# Antibody mutations against a beta-lactamase hydrolase-like protein

The target is the beta-lactamase hydrolase-like protein phosphatase-like domain-containing protein from Nitrosomonadaceae.

Target sequence: MPMKPLTRLDANFSASPQIDAEDLPDIKAAGFRSVICNRPDSEDGGTHADHHLLEEAAKKLGLEFAYLPIVPGQINATNIASFKTIVANLPAPTVGYCRLGIRSKTLYERSR

Starting antibody Fv, with VH and VL each numbered sequentially: VH: QVQLQESGPGLVKPSETLSLTCTVSGFLVDDYNWHWVRQAPGKGLEWLGVIYVGGTTYYNTPFTSRLTISVDTSKNQFSLKLSSVTAADTAVYYCARLAEDGDHHWGQGTLVTVSS VL: EIVLTQSPDFQSVTPKEKVTITCRASQSVDTLLHWYQQKPDQSPKLLIKHASTLESGIPSRFSGSGSGTDFTLTINSLEAEDAATYYCQQNLSYPVTFGQGTKLEIK

Backbone model:
């Protein structure tokens, strides 16, 4: 199993639980062109990979990277609008991730 | 292993400030988000608010003008202050961790009665 | 605000029977729906997390299912100790909300 299980939402977007830098080559190889991180770096005391590390690794692979941290429970009209604008400016297809992938999935579904 | 314990006065006079503290063991208080929930006698559960890592708070709408949640990292505690209480604020108060994925922990609860 | 509506509000049940409790959300909560048991004078006890995952230490007679707006808690062979009030709870969106509760009593 070369890649973490992704939830495909449509041809342009898939959602994922937390991504690590070692996942990015497989994401690139699967044809994705960009990544958006929806998980705050400070969440759970910062025990997960910081988005700066993933951004650096993504750039080396030619993947575009965006950071829009969404706090659990705070999916609102403002955050949905920001997400929509950011994703519209990323080359498709995009992988969005957070802790479980559910925030990224909901943001995409509500931005359509 | 993880334990949350509420403490504070069980009786508060109307118009005064209800003040409770939750002592956390098994986790560092500044690593996680912490919630307060209450339950009036014979009623359902009512979420009051949360404090996030870094100090940002979110309060349920009815409480935005009266509620303060704060953290004391030196004592590994977080706290609730509810100002201008009335009899309607009589309830069992719970501190809790309510993580998105269901990693949930509750204190035992403490009854606070608002009475003259 | 996401309203959670449970059904039934109350049920009197014979031991060893199957019990089904439903929770309907006013809008999708995906799988961020949890089930609690609360006995008198006790704090809520988590039974099912993330719609269908059984919490450690909870008997296998409890199960949960659903996603989106419609969720079910099932107790396959009711035991006397299962007399309690049951709540569903969502935390996809703030405010965190709970269902109104379902009280189970033993006949």
């Amino acid at each position: 199993m070369p890649m973490k299980p992704l939830t495909r939402l449509d041809a342009n977007f898939s959602a994922s639980p937390q991504i690590d830098a070692e996942d990015l080559p497989d994401i690139k190889a699967a044809g994705f062109r960009s990544v958006i991180c929806n998980r705050p770096d400070s969440e759970d005391g910062g025990t997960h990979a910081d988005h700066h590390l993933l951004e650096e690794a993504a750039k080396k692979l030619g993947l575009e990277f965006a950071y829009l941290p969404i706090v659990p429970g705070q999916i609102n009209a403002t955050n949905i609008a920001s997400f929509k604008t950011i994703v519209a400016n990323l080359p498709a297809p995009t992988v969005g991730y957070c802790r479980l992938g559910i925030r990224s999935k909901t943001l995409y579904e509500r931005s359509r | 292993q993880v334990q949350l314990q509420e403490s504070g006065p069980g009786l508060v006079k109307p118009s005064e400030t209800l003040s409770l503290t939750c002592t956390v063991s098994g986790f560092l208080v500044d690593d996680y988000n912490w919630h307060w929930v209450r339950q009036a006698p014979g009623k359902g559960l009512e979420w009051l608010g949360v404090i996030y890592v870094g100090g940002t708070t979110y309060y349920n709408t009815p409480f935005t003008s009266r509620l303060t949640i704060s953290v004391d990292t030196s004592k590994n505690q977080f706290s609730l202050k509810l100002s201008s209480v009335t009899a309607a604020d009589t309830a069992v108060y719970y501190c809790a961790r309510l993580a998105e994925d269901g990693d949930h922990h509750w204190g035992q609860g403490t009854l606070v009665t608002v009475s003259s | 605000e996401i309203v959670l509506t449970q059904s039934p509000d109350f049920q009197s049940v014979t031991p060893k029977e199957k019990v089904t409790i439903t929770c309907r959300a006013s809008q999708s909560v995906d799988t961020l729906l949890h089930w609690y048991q609360q006995k008198p004078d006790q704090s809520p006890k988590l039974l099912i997390k993330h719609a269908s995952t059984l919490e450690s230490g909870i008997p296998s007679r409890f199960s949960g299912s659903g996603s989106g707006t419609d969720f079910t808690l099932t107790i396959n062979s009711l035991e006397a100790e299962d007399a309690a009030t049951y709540y569903c709870q969502q935390n996809l969106s703030y405010p965190v909300t709970f269902g109104q509760g379902t009280k189970l009593e033993i006949k």

All structures and outcomes here are computed predictions, and none comes from a binding experiment.

## 1. VL Y94F

How would you describe the predicted impact of VL Y94F, in CDR-L3, on binding?

Result: Positive, most likely. VL Y94 lies against target G73 and Q74 and hydrogen bonds to the backbone of target P72. Phenylalanine gives up that bond and the Q74 contact, but packs against P72 and G73 and keeps the backbone-to-backbone hydrogen bond with G73. A plain nonpolar ring may suit this proline-glycine stretch better. This candidate becomes the parent sequence.

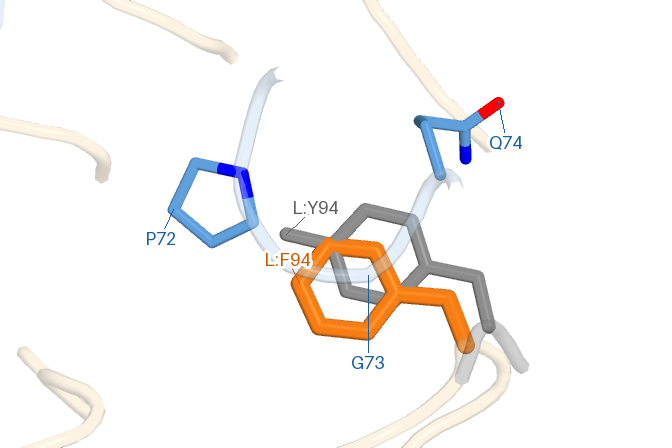
VL Y94F, with the old side chain in gray, the new one in orange, and target P72, G73 and Q74 in blue. The close-ups each come from a single predicted structure, whose polar contacts are dashed; the text follows the consensus of the predictions, so the two can differ.

## 2. VH E100K

Is the VH E100K candidate, altered in CDR-H3, expected to bind the target worse?

Result: Yes, far worse. VH E100 forms a salt bridge with target R103 and rests against P72, although it also sits near the target's acidic E43. With lysine, the model finds no reliable placement for the antibody. Reversing the charge probably turns attraction to R103 into repulsion, outweighing any relief near E43.

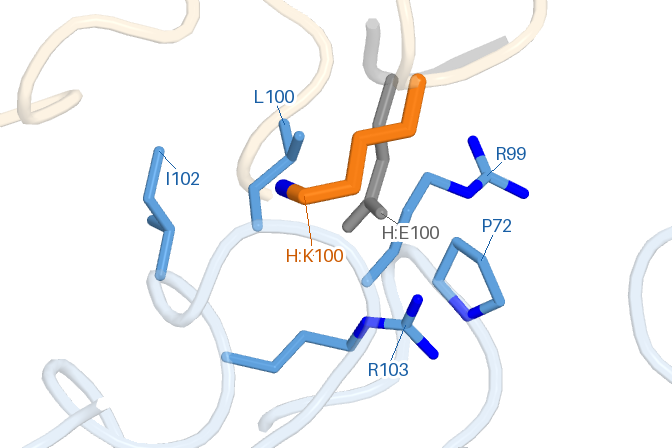
VH E100K laid onto the parent's pose, with target P72, R99, L100, I102 and R103.

## 3. VH R97Y

Does VH R97Y, in CDR-H3, weaken the predicted interaction between the binder and the target?

Result: Yes, it weakens it greatly. VH R97 makes a salt bridge with D44 in a target loop, while the tyrosine candidate has no dependable modelled complex. A neutral ring cannot replace that charge pairing, which is a likely reason for the loss.

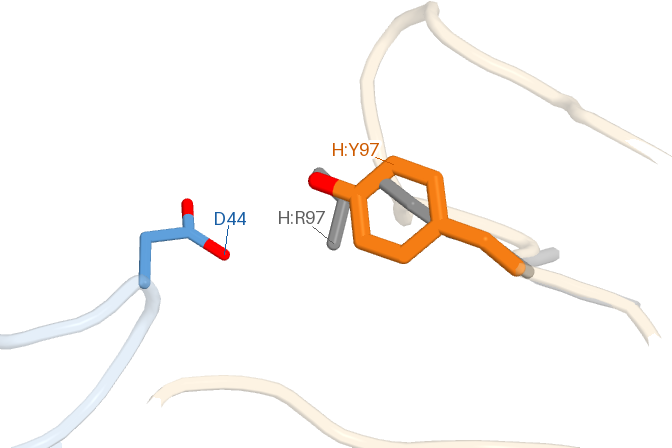
VH R97Y superimposed on the parent's pose, with target D44.

## 4. VH E100W

Good or bad for predicted binding: VH E100W, in CDR-H3?

Result: Very bad. Tryptophan removes the carboxylate that pairs with target R103 and adds a bulky ring where glutamate meets target P72. The antibody's position becomes uncertain. Since lysine and tryptophan both fare so poorly, the negative charge probably matters, though size may contribute too.

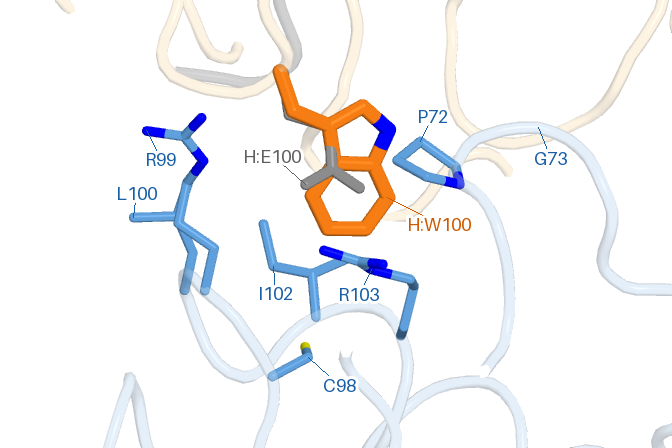
VH E100W among target residues including P72, R99, L100 and R103.

## 5. VH A99S

What happens to predicted binding if we go with VH A99S, in CDR-H3?

Result: It gets much weaker. VH A99 only grazes target R99, yet serine leaves the model unable to place the antibody with confidence. The contacts do not explain so large an effect. One possibility is that the added hydroxyl disturbs the shape of CDR-H3.

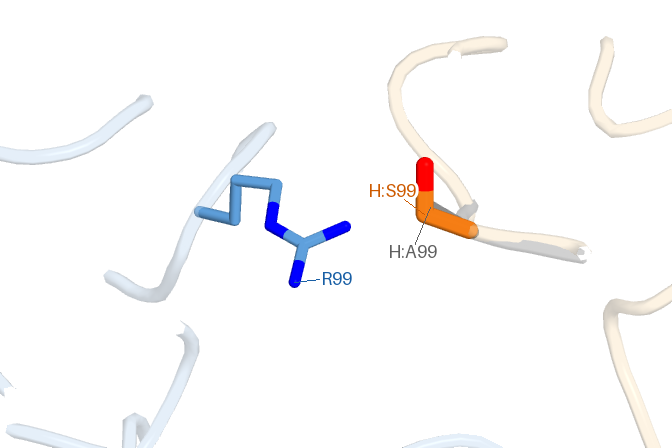
VH A99S overlaid on the parent's pose, with target R99.

## 6. VH D31Q

How would you describe the predicted impact of VH D31Q, in CDR-H1, on binding?

Result: Strongly positive, most likely. Both residues lie against target G45 and share a backbone-to-backbone hydrogen bond with it, so the local contacts do not account for the gain. Elsewhere, VH Y52 gains packing against target P72, and VL S28 gains a backbone hydrogen bond with target R110. Removing a negative charge near the target's acidic E43 and D44 may be what helps. The mutation joins VL Y94F in the parent sequence.

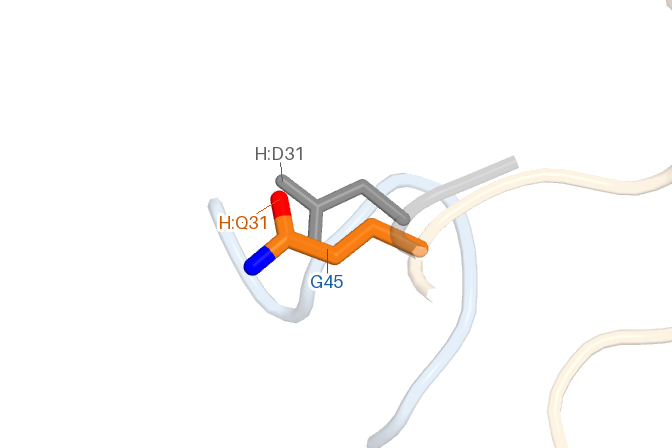
VH D31Q beside target G45.

## 7. VL S93L

Is the VL S93L candidate, altered in CDR-L3, expected to bind the target worse?

Result: No, better. Serine hardly reaches target G73 and I75, whereas leucine packs against the hydrophobic I75. VL Q27 also gains a hydrogen bond to target R110. The longer side chain seems to bridge a gap that serine leaves open. The mutation is carried into the parent sequence.

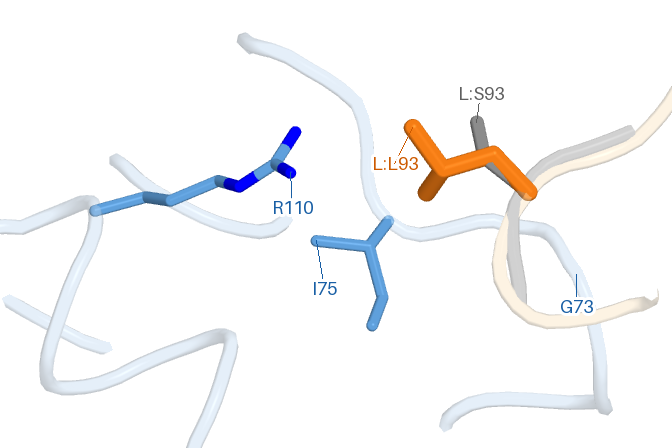
VL S93L with target G73, I75 and R110.

## 8. VH Q31H

Does VH Q31H, in CDR-H1, weaken the modelled interaction?

Result: No, the interaction is essentially unaffected. Histidine keeps glutamine's contacts with target G45 and adds a backbone-to-backbone hydrogen bond with target D44, while VH D101 loses its salt bridge to target R99. These changes may offset each other, and bonds made through the backbone can often accommodate different side chains. The parent sequence keeps VH Q31.

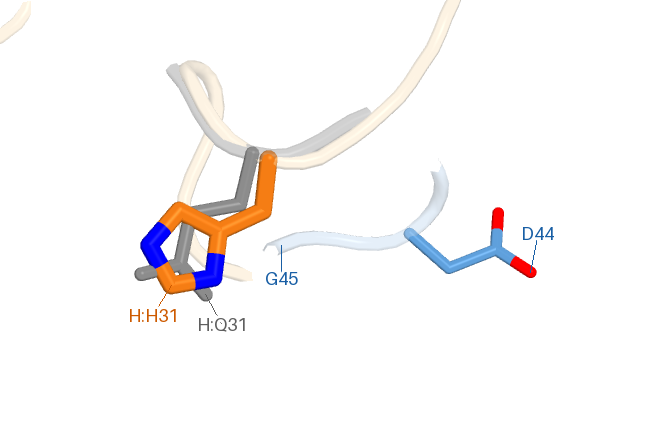
VH Q31H with target D44 and G45.

## 9. VH Y52F

Good or bad for predicted binding: VH Y52F, in CDR-H2?

Result: Very bad. VH Y52 packs against target V71 and P72 and hydrogen bonds to the P72 backbone. Phenylalanine loses both links to P72 and lies against V71 and Q74. Other packing shifts too: VH Y58 leaves target Q74 as VL F94 meets it, and VH E100 trades target R103 for L100. The tyrosine hydroxyl probably holds the ring in register with this target loop.

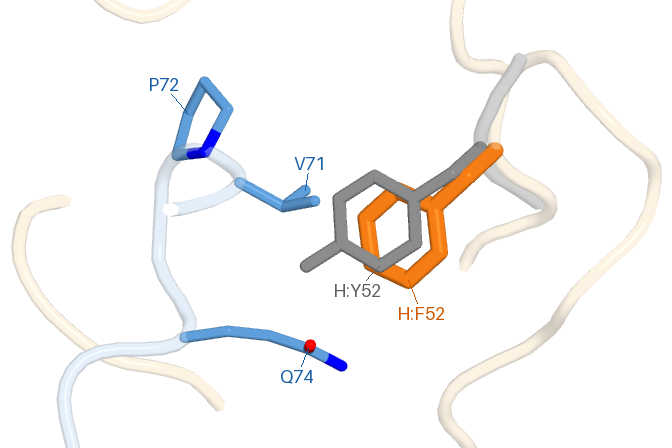
VH Y52F with target V71, P72 and Q74.

## 10. VL L92F

What happens to predicted binding if we go with VL L92F, in CDR-L3?

Result: It gets much weaker. VL L92 lightly brushes target G73, I75, I102, T106 and R110, and the phenylalanine candidate yields no trustworthy arrangement of the complex. Light contacts on several sides may mark a confined space that accepts leucine but has no room for a rigid ring.

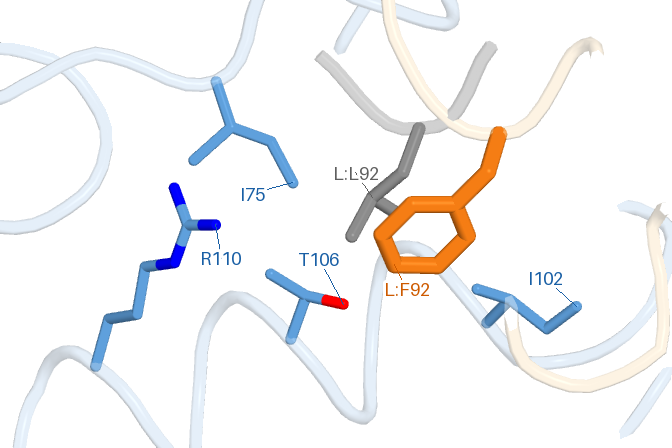
VL L92F with target I75, I102, T106 and R110.

## 11. VL F94W

How would you describe the predicted impact of VL F94W, in CDR-L3, on binding?

Result: Negative, most likely. Tryptophan preserves phenylalanine's packing against target P72 and G73 and its backbone hydrogen bond with G73. However, VH Y52 no longer packs against P72. The larger ring may disturb the way VH and VL share that proline. VL F94 stays.

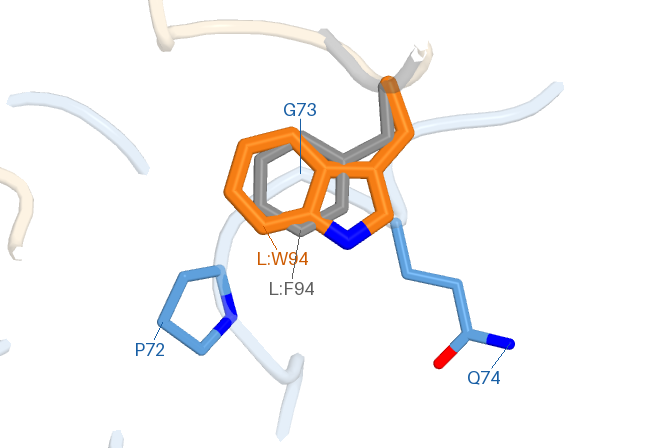
VL F94W with target P72, G73 and Q74.

## 12. VH Y52R

Is the VH Y52R candidate, altered in CDR-H2, expected to bind the target worse?

Result: Yes, far worse. Arginine still contacts target V71 and forms a hydrogen bond to Q74, but tyrosine's packing and hydrogen bond at target P72 are gone. VL F94 also loses its packing against P72, as does VH E100 against target R103. Both replacements of VH Y52 let go of P72, suggesting that contact with Q74 is a poor substitute.

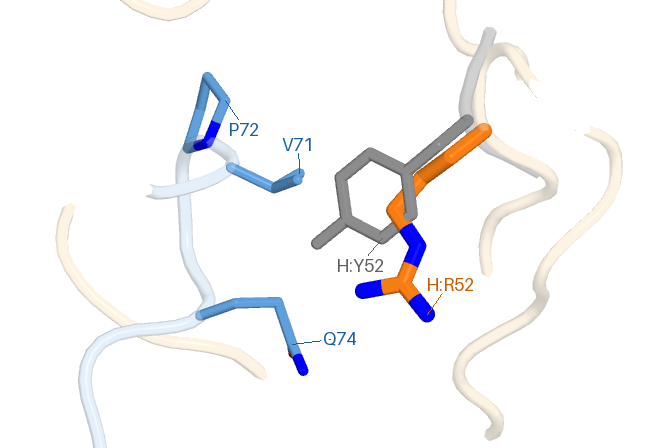
VH Y52R with target V71, P72 and Q74.

## 13. VH Y58F

Does VH Y58F, in CDR-H2, weaken the predicted interaction?

Result: No, it is essentially unaffected. Either ring rests against target Q74, so the hydroxyl appears dispensable, and the parent sequence keeps tyrosine. The same substitution is favored at VL 94 and heavily penalized at VH 52, which shows how much a hydroxyl's value depends on its surroundings.

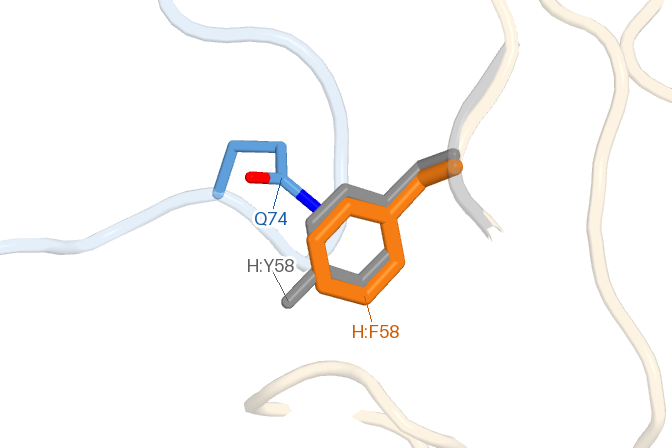
VH Y58F beside target Q74.

## 14. VH Q31R

Good or bad for predicted binding: VH Q31R, in CDR-H1?

Result: Neither good nor bad. Arginine keeps the backbone hydrogen bond with target G45 but loses the packing there. VH R97 is no longer close to the like-charged target R99, and VH E100 packs against target L100 instead of P72 and R103. With glutamine, histidine and arginine performing alike, the benefit at VH 31 plausibly comes from removing aspartate. The parent sequence is unchanged.

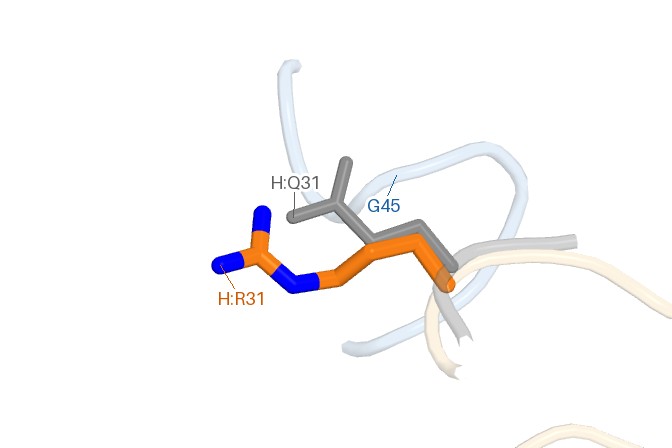
VH Q31R beside target G45.

## 15. VL L93Q

What happens to predicted binding if we go with VL L93Q, in CDR-L3?

Result: Nothing really; it is roughly unchanged. Glutamine exchanges leucine's packing against target I75 for a hydrogen bond to target R110, while VL Q27 loses its own bond to R110. This position seems to accept either a nonpolar or a polar side chain long enough to reach a partner. Leucine is retained.

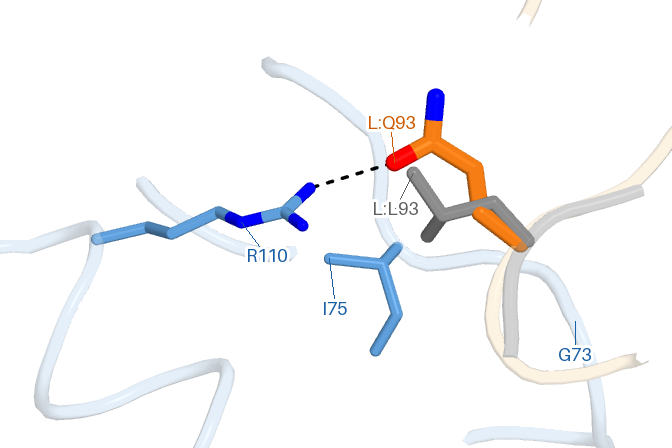
VL L93Q with target G73, I75 and R110.

## 16. VH D101E

How would you describe the predicted impact of VH D101E, in CDR-H3, on binding?

Result: Negligible, most likely. Both acids pack against target R99 and L100 and form a salt bridge with R99. VL H50 gains contact with target I102, to no clear benefit. The site apparently has room for the extra methylene, and the parent sequence keeps aspartate.

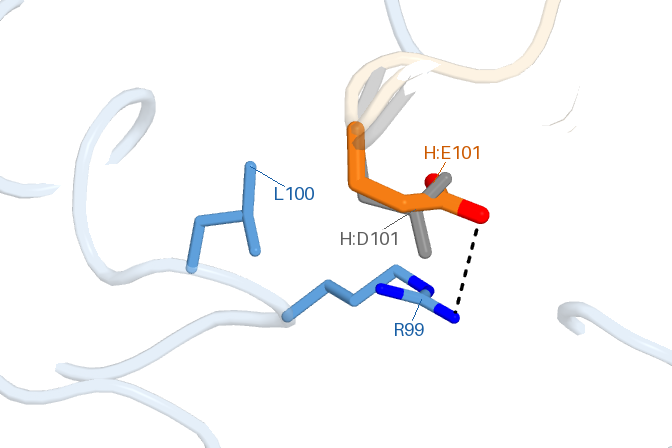
VH D101E with target R99 and L100.

## 17. VH N33D

Is the VH N33D candidate, altered in CDR-H1, expected to bind the target worse?

Result: No, about equally. Asparagine and aspartate are similar in size, and each only skims target P72. The salt bridge from VH D101 to target R99 disappears with little consequence, as in candidate 8, so it may be a minor contributor. VH N33 stays.

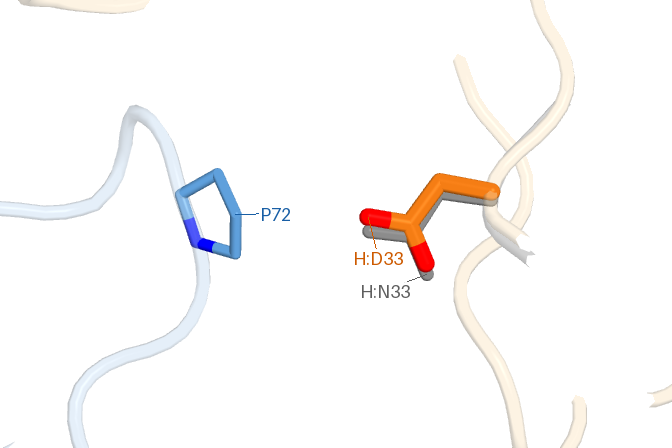
VH N33D beside target P72.

## 18. VH N33F

Does VH N33F, in CDR-H1, weaken the modelled interaction?

Result: Yes, it weakens the interaction. Where asparagine scarcely meets target P72, phenylalanine packs against both V71 and P72. VL H50 also gains contact with target I102, and VL F94 with target Q74. Yet VH Y52 loses its packing and hydrogen bond at P72, so the new ring probably displaces something more valuable than it adds. The mutation is not kept.

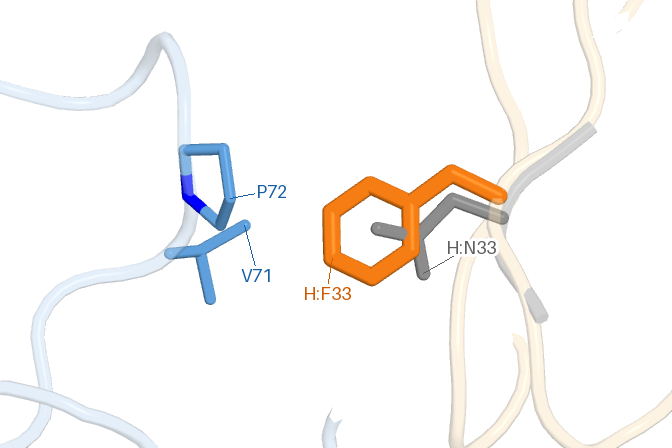
VH N33F with target V71 and P72.

## What this target wants from a binder

The best design combines VH D31Q, VL S93L and VL Y94F. It is predicted to bind far better than the starting antibody, and its interface is modelled with confidence.

Final sequence: VH: QVQLQESGPGLVKPSETLSLTCTVSGFLVDQYNWHWVRQAPGKGLEWLGVIYVGGTTYYNTPFTSRLTISVDTSKNQFSLKLSSVTAADTAVYYCARLAEDGDHHWGQGTLVTVSS VL: EIVLTQSPDFQSVTPKEKVTITCRASQSVDTLLHWYQQKPDQSPKLLIKHASTLESGIPSRFSGSGSGTDFTLTINSLEAEDAATYYCQQNLLFPVTFGQGTKLEIK

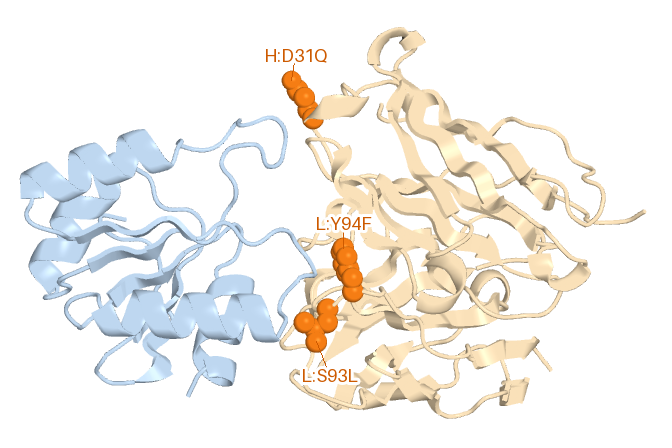
The whole final complex, with the target in pale blue, the binder in pale orange, and the side chains of VH Q31, VL L93 and VL F94 as orange spheres.

The predictions favor a close fit around the target loop from V71 to I75, centered on P72. VH 52 calls for tyrosine, with both its ring and its hydroxyl. VL 94 does best with phenylalanine, VH 58 accepts tyrosine or phenylalanine, and VL 93 prefers leucine or glutamine to serine.

They also favor complementary charges in CDR-H3: arginine at VH 97 for target D44, and glutamate at VH 100 for target R99 and R103. Either acid serves at VH 101. Near the target's acidic loop, VH 31 can be glutamine, histidine or arginine. The modelled interface also pairs VH Y32 with target D44, VL D30 with target K105, VL L32 with target I102 and VL H50 with target L100, though no candidate tests these positions.

The predictions argue against aspartate at VH 31, serine at VH 99, and replacing VH Y52, R97 or E100. They also disfavor added aromatic bulk at VH 33, VL 92 and VL 94. Extra contacts appear to be a poor trade whenever they loosen the hold of VH Y52 on target P72.